How do you hold on to a protein by the edge of a sheet? The backbone there offers hydrogen bonds, but water offers them too, so a binder must also suit the mixture of charged, polar and greasy side chains around it. That was the problem posed by our target, a bacterial Pleckstrin homology domain-containing protein.

Here is the target: MALFGNAHSIDPAQAQQEYARLLGQGEQVHAAYLLIRDTILFTDRRLILVDKQGITGKKTEYHSIPYRSITHFAVETAGHFDLDAELKIWLSGSQTPVQKTFTKGVDIYEVQAILTQFVAR

And here is the starting minibinder, 66 residues long: MIKIDPEIEVSDDEIEEIIFRLMRELTSLFPDYSYIVKQDGDNYYLFVYNEKNELVAKIKIKKIDQ

Computed backbone of the complex, before any changes:
């Protein structure tokens, strides 16, 4: 049986409604993904990272990253397509990348294509 | 003066509305800056980073009790 309704990909229209308070006037969600603990929003303006469960379990973090701040990014696979992939994003002025693990339910090359579309301008 | 209402849950929505509105307004003024909003219990923080990822502002906002 094929898997339907990838739980790790969020309908952009649903993400638009759920995260409306984070979005500016006229800002549109292009793609959204639910990771293990994080949500990643790709908008037409920026990357927004939502971490609702910190080390203590009582912390939420929202990180707004304009695409122009991303100097480069890398995709690392764990050898086979069925395993987790790592996305690393470097910000201007920082040597430590932001790192996110994508479970096998997400096509990491789709994520790479989205980043290429907005970052390689 | 806010009257205590035993049927109304005190919501973080007012503080979140304020801090996210502030982030939205700053994003409009400085679209190339990055921002971190952290909630730590009843305390909310907005960190503002310039294009070089240097911290240029740290704003603490507490839940409005009154």
């Amino acid at each position: 049986m094929a898997l339907f309704g990838n739980a790790h990909s969020i309908d952009p229209a649903q993400a638009q409604q759920e995260y409306a308070r984070l979005l500016g006037q006229g800002e549109q969600v292009h793609a959204a993904y639910l990771l293990i603990r994080d949500t990643i929003l790709f908008t037409d303006r920026r990357l927004i990272l939502v971490d609702k469960q910190g080390i203590t379990g009582k912390k939420t973090e929202y990180h707004s990253i304009p695409y122009r701040s991303i100097t480069h990014f890398a995709v690392e696979t764990a050898g086979h397509f069925d395993l987790d992939a790592e996305l690393k994003i470097w910000l201007s002025g920082s040597q430590t990348p932001v790192q996110k693990t994508f479970t096998k339910g997400v096509d990491i090359y789709e994520v790479q294509a989205i980043l290429t579309q907005f970052v390689a301008r | 003066m806010i009257k205590i209402d035993p049927e109304i849950e005190v919501s973080d929505d007012e503080i979140e509305e304020i801090i996210f509105r502030l982030m939205r307004e700053l994003t409009s003024l400085f679209p190339d800056y990055s921002y971190i909003v952290k909630q730590d219990g009843d305390n909310y923080y907005l960190f503002v980073y310039n294009e070089k990822n240097e911290l240029v502002a740290k704003i603490k906002i507490k839940k409005i009790d009154q």

Every structure and outcome you will hear about was computed from models of the interface, and none was measured.

At the outset, the binder's second strand paired with the target's strand from Thr60 to Ser64, while its first helix lay against the target's Arg21, Leu22 and Leu23. Each step made two changes to the binder and was compared with the best design so far, which I will call the template.

We began with Phe20 to Trp and Lys38 to Pro. The helical Phe20 had rested against the target's Arg21, Leu22 and Tyr62, and Lys38 had formed a salt bridge with its Glu61. With these changes, predicted affinity fell steeply. The complex could not be modelled with confidence, so I have no new contacts to describe. Proline lacks an amide hydrogen and may have distorted the pairing strand, though the bulkier tryptophan could also have contributed.

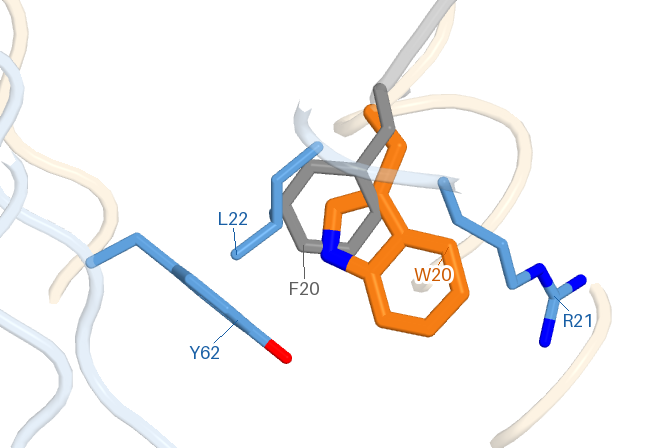
Phe20 to Trp beside the target's Arg21, Leu22 and Tyr62, with the old side chain gray, the new one orange and target residues blue. These views use one predicted model apiece and draw its polar contacts as dashes; the text counts only contacts that most of the models share.

Next came Met23 to Tyr and Val37 to Ile. Met23 had only grazed the target's Leu22 and Ser64; Val37 had paired its backbone with the target's Tyr62 and leaned on that residue. Once both changes were made, the modelled interaction was strengthened, and this became the template. Tyr23 packed against Leu22 and Ser64 and hydrogen-bonded to the serine, while Ile37 kept valine's contacts. The binder's Pro31 also gained a backbone hydrogen bond to the target's Arg46. The ring plausibly filled spare room, but isoleucine may share the credit.

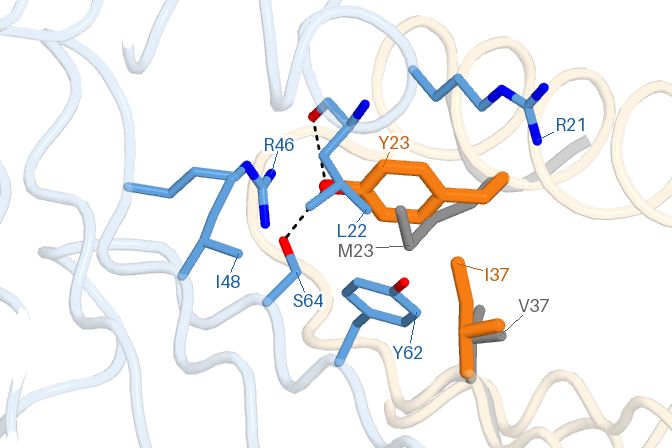
Met23 to Tyr and Val37 to Ile near the target's Leu22, Tyr62 and Ser64.

Then we had Thr27 to Tyr and Asn53 to Thr, whose original residues touched the target's Arg46 and Gly93, respectively. So here was the deal: this variant was predicted to bind worse. Tyr27 reached the target's Gly24 as well as Arg46, and Thr53 bonded to the backbone of its Ser92. But the binder's Tyr23 left Ser64 for Arg46, suggesting that the new ring disturbed its neighbor.

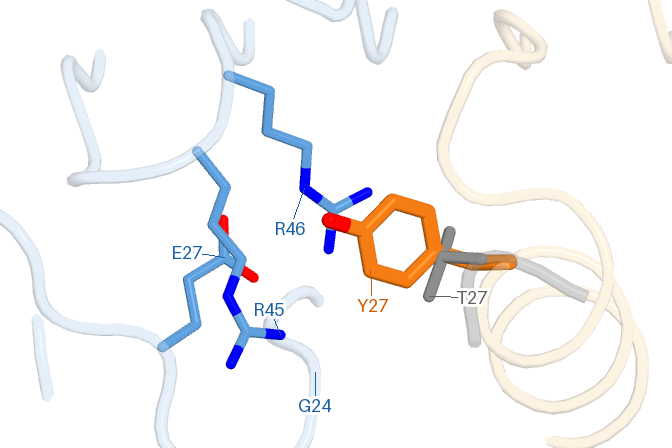
Thr27 to Tyr near the target's Gly24 and Arg46.

The following step combined Tyr23 to Arg with Ile37 to Val, replacing the ring on the target's Leu22 and Ser64 and the residue opposite its Tyr62. The computed effect was strongly unfavorable. Val37 retained the strand contacts. Arg23 bonded to the backbone of Leu22, but lost Ser64 and sat close to the target's Arg46, where like charges probably repelled.

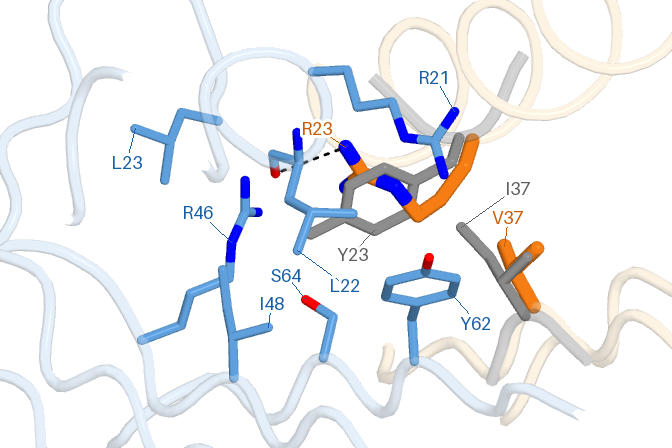
Tyr23 to Arg and Ile37 to Val near the target's Leu22, Arg46, Tyr62 and Ser64.

Along the strand, we tried Tyr35 to His and Ile37 to Lys. The old residues had both paired with and packed against the target, at Ser64 and Tyr62 respectively. Introduced together, the changes severely impaired predicted binding. The backbone bonds survived, and Lys37 still lay against Tyr62, but His35 no longer packed on Ser64, and the binder's Tyr23 lost its hydrogen bond there. These more polar residues may have made a poorer core for the interface.

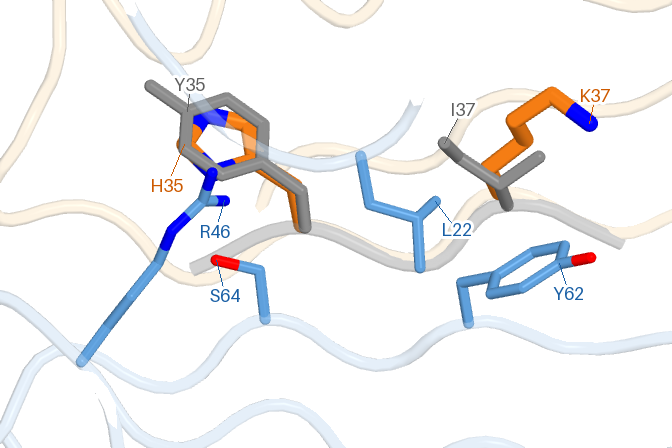
Tyr35 to His and Ile37 to Lys near the target's Tyr62 and Ser64.

What about Phe20 to Leu with Phe30 to Asn? Phe20 touched the target's Arg21, Leu22 and Tyr62, whereas Phe30, in a loop, had no lasting partner. In this event, predicted affinity stayed about where it was, and so did the template. Leu20 kept only Arg21, and Asn30 found no steady contact. Apparently the ring at position 20 was not indispensable.

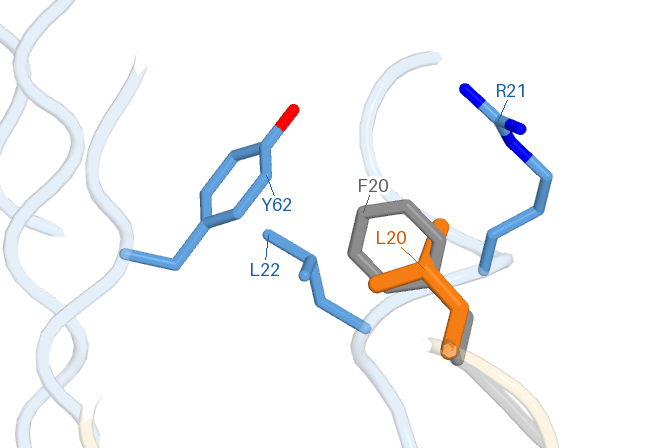
Phe20 to Leu beside the target's Arg21, Leu22 and Tyr62.

We moved to Asp32 to Ala and Tyr35 to Gln. Asp32 had a salt bridge with the target's Arg68, and Tyr35 lay on its Ser64. With these in place, the modelled interaction was undermined. Ala32 merely brushed the target, and Gln35 kept only the backbone pairing. The binder's Glu51 picked up Arg68, but its Tyr23 lost the bond to Ser64. Either the missing charge or the missing ring could have been responsible.

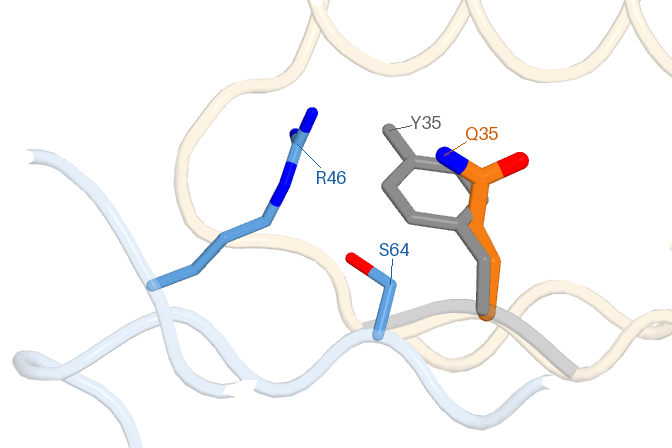
Tyr35 to Gln near the target's Arg46 and Ser64.

Now take Thr27 to Val and Lys38 to Arg, at residues resting on the target's Arg46 and Glu61, respectively. This variant was expected to bind about as well as the template, and was not carried forward. Val27 preserved the packing, and Arg38 formed a salt bridge with Glu61. Valine resembles threonine in shape and arginine matches lysine in charge, which probably explains the tolerance.

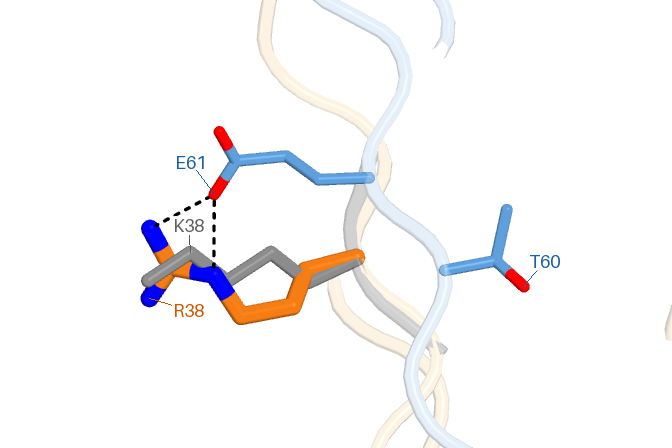
Lys38 to Arg near the target's Thr60 and Glu61.

Another step paired Tyr35 to His with Lys38 to Arg, again opposite the target's Ser64 and Glu61. The prediction was heavily unfavorable. Arg38 made its salt bridge, while His35 kept the backbone pairing without the packing. Since arginine had just been tolerated, suspicion fell on histidine, which may be too small and polar to stand in for tyrosine.

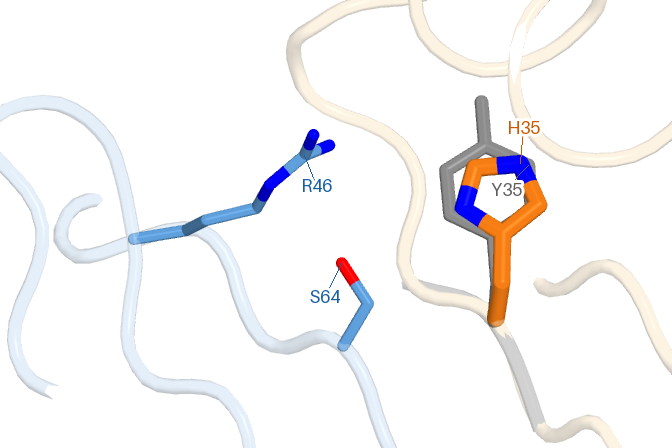
Tyr35 to His near the target's Arg46 and Ser64.

Tyr23 to Asp was then combined with Lys38 to Arg. The tyrosine had spanned the target's Leu22 and Ser64, and the lysine had touched its Glu61. In this binder, the pair impaired predicted binding. Arg38 again bridged to Glu61, but Asp23 scarcely reached Leu22 and lost Ser64. A short, charged side chain probably left the ring's space unfilled.

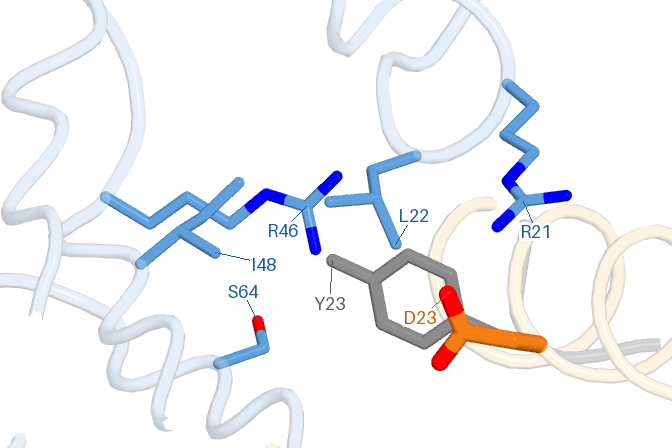
Tyr23 to Asp near the target's Leu22, Arg46 and Ser64.

Then came Arg24 to Gln and Glu51 to Asp. Arg24 had bonded to the backbone of the target's Arg21 and packed against that residue and Leu23; Glu51 had only skimmed its Ser92. Here the expected affinity decreased. Gln24 bonded to the backbones of both Arg21 and Leu23 but gave up the packing, while Asp51 remained peripheral. Arginine's long side chain may have mattered as a surface, too.

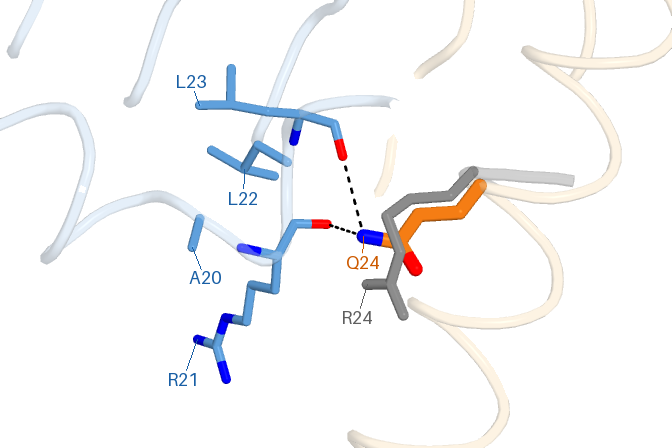
Arg24 to Gln near the target's Arg21, Leu22 and Leu23.

We turned to Ser34 to Trp and Lys38 to Gly. Ser34 had lightly touched the target's Ser64, Ile65 and Pro66, and Lys38 had lain on its Glu61. Once these were made, the modelled interaction was greatly weakened. Trp34 reached the target's Leu91, Gly38 made little contact, and the binder's Gly41 lost its backbone pairing with the target's Lys58. Flexible glycine may have loosened the strand, or the large indole may have shifted it.

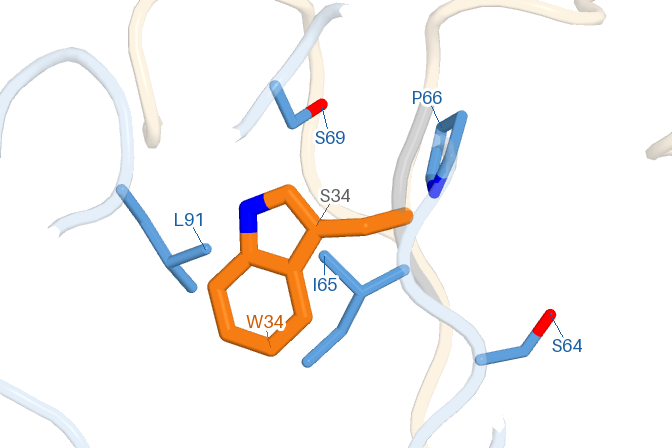
Ser34 to Trp near the target's Ile65, Pro66 and Leu91.

Consider next Tyr23 to Leu and Gln39 to Tyr. Tyr23 engaged the target's Leu22 and Ser64, while Gln39 paired with the backbone of its Thr60. This variant was predicted to bind far worse. Tyr39 kept the pairing and added packing on the target's Lys58, but Leu23 hardly met Leu22. Being hydrophobic did not seem sufficient at position 23.

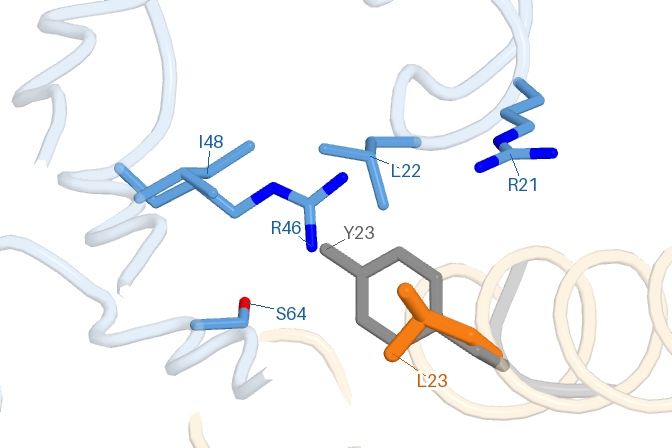
Tyr23 to Leu near the target's Leu22, Ile48 and Ser64.

Tyr23 to Val came with Ser34 to Asn, replacing that same ring and the serine that skimmed the target from Ser64 to Pro66. The computed result was deeply unfavorable. Val23 had no persistent contact, and Asn34 brushed a wider patch without settling on it. Valine was probably too short to reach across from the helix.

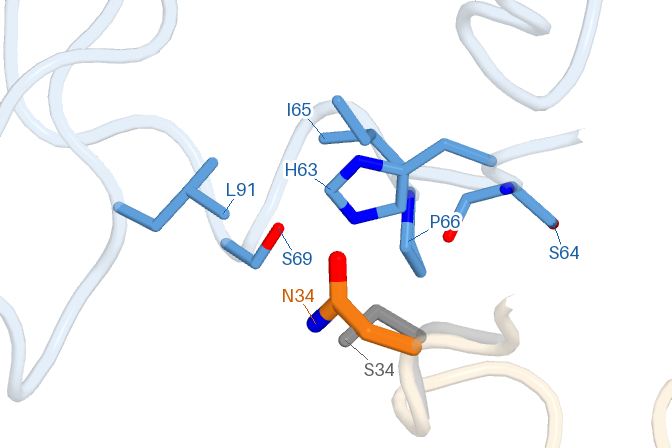
Ser34 to Asn near the target's His63, Ser64, Ile65 and Pro66.

We also tried Tyr23 to Trp with Tyr33 to Trp. Tyr23 sat on the target's Leu22 and Ser64, and Tyr33 only grazed its Arg46 and Pro66. Together they had no clear effect on predicted binding, so the template stood. Trp23 bonded to the backbone of Leu22 and packed against the target's Leu22, Ile48, Tyr62, His63 and Ser64; Trp33 stayed marginal. Another large aromatic could apparently do tyrosine's job, although broader contact brought no evident gain.

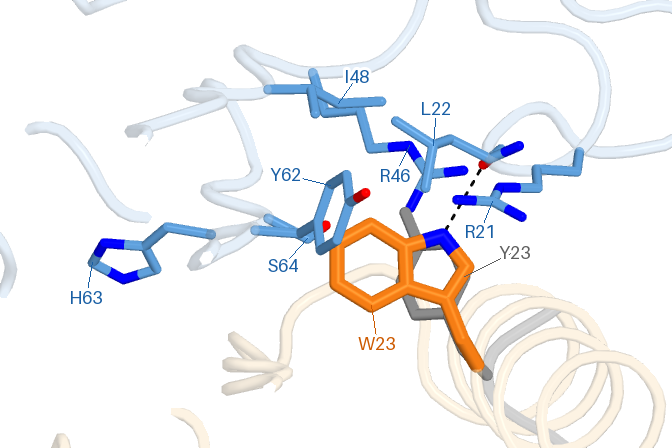
Tyr23 to Trp among the target's Leu22, Ile48, Tyr62, His63 and Ser64.

Back on the strand were Ile36 to Asn and Gln39 to Trp. Ile36 had lain across the target's Glu61 and His63, and Gln39 had paired with its Thr60. With these changes, predicted affinity went down. Asn36 hydrogen-bonded to Glu61 but lost His63, and Trp39 added nothing to the backbone pairing. An exposed hydrogen bond may have been a poor trade for isoleucine's packing and its preference for strands.

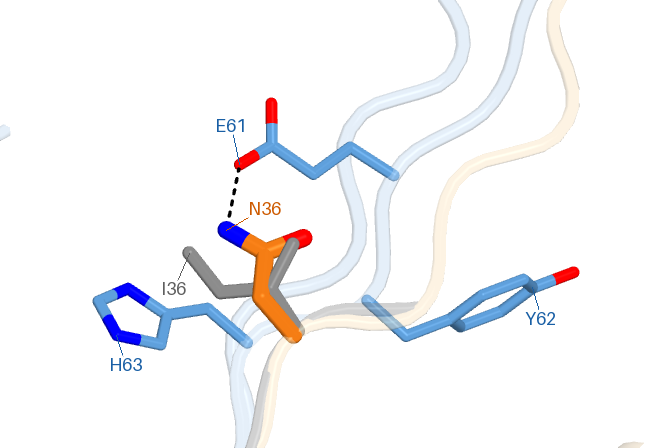
Ile36 to Asn near the target's Glu61 and His63.

Next were Phe20 to Ile and Asp40 to His. Phe20 contacted the target's Arg21, Leu22 and Tyr62, and Asp40 its Lys59. After these changes, the modelled interaction was weaker. His40 stayed on Lys59, and Ile20 kept only Arg21, just as the tolerated leucine had. This time, however, the binder's Arg24 lost its backbone bond and its packing on the target's Leu23. Isoleucine's branching may have suited the helix less well, or the lost negative charge near Lys59 may have mattered.

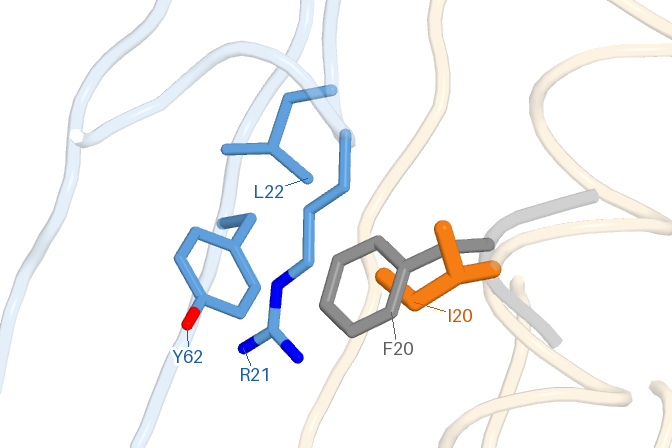
Phe20 to Ile beside the target's Arg21, Leu22 and Tyr62.

Then we had Ser34 to Thr and Tyr44 to Trp. Ser34 lightly touched the target from Ser64 to Pro66, while Tyr44, on the third strand, had no regular contact. This variant was predicted to bind better, and it became the template. Thr34 packed against the target's Ile65, and the binder's Gln39 and Asp42 engaged the target's Lys58, although Tyr35 and Asp40 lost their packing. Threonine adds a methyl group and favors strands, which may have helped. Trp44 still made no steady contact, but an indirect contribution remained possible.

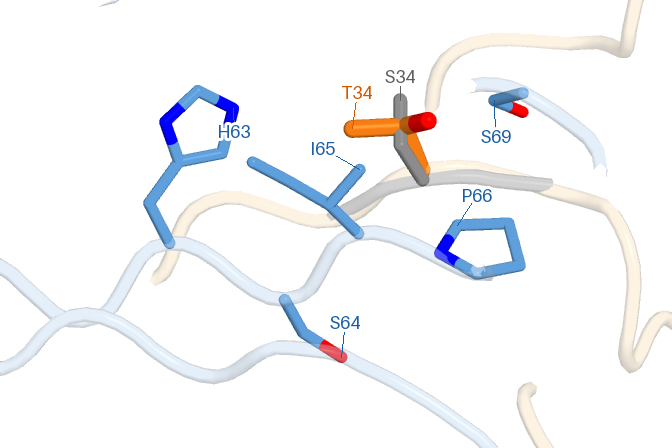
Ser34 to Thr near the target's Ser64, Ile65 and Pro66.

On that template came Glu16 to Arg and Ile36 to Ser. Glu16 had a salt bridge with the target's Arg21, and Ile36 covered its Glu61 and His63. The predicted effect was unfavorable. Arg16 found no stable partner, Ser36 exchanged packing for a hydrogen bond to Glu61, and the binder's Asp42 lost its bridge to the target's Lys58. Both the charge reversal and the smaller side chain could have contributed.

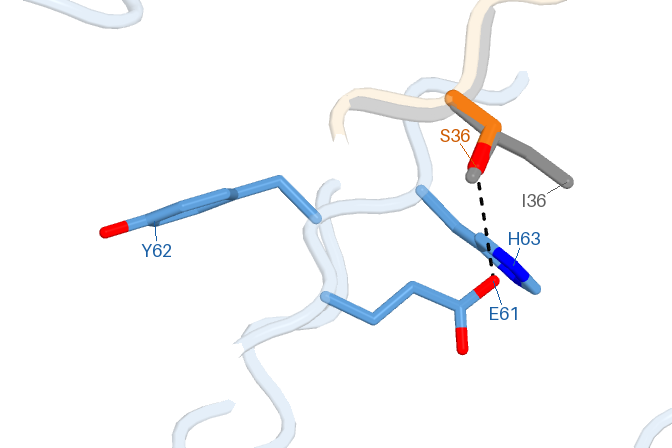
Ile36 to Ser near the target's Glu61 and His63.

The best design overall therefore carried Met23 to Tyr, Ser34 to Thr, Val37 to Ile and Tyr44 to Trp. It was predicted to bind far better than the starting design, with a confidently modelled interface.

Here is its sequence: MIKIDPEIEVSDDEIEEIIFRLYRELTSLFPDYTYIIKQDGDNWYLFVYNEKNELVAKIKIKKIDQ

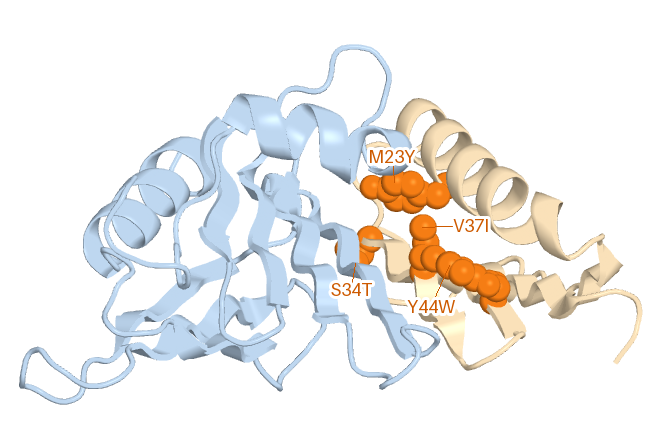
The whole final complex, with the target pale blue, the binder pale orange and side chains that differ from the start shown as orange spheres.

So what does this target want? Bearing in mind that the changes came in pairs, the predictions favor a binder strand paired with the target's edge from Lys58 to Ser64. Along that strand they favor threonine at position 34 against the target's Ile65, tyrosine at 35, branched hydrophobic residues at 36 and 37, and lysine or arginine at 38.

On the binder's helix, they favor a large aromatic at position 23, tyrosine or tryptophan, between the target's Leu22 and Ser64. Around it, they support phenylalanine or leucine at 20, arginine at 24 and a compact residue at 27. Acidic residues at 16, 32 and 42 suit the target's Arg21, Arg68 and Lys58, though none was tested alone.

They argue against proline or glycine at binder position 38, against histidine or glutamine at 35, against trading the packing at 36 for a hydrogen bond, and especially against small or charged residues at 23.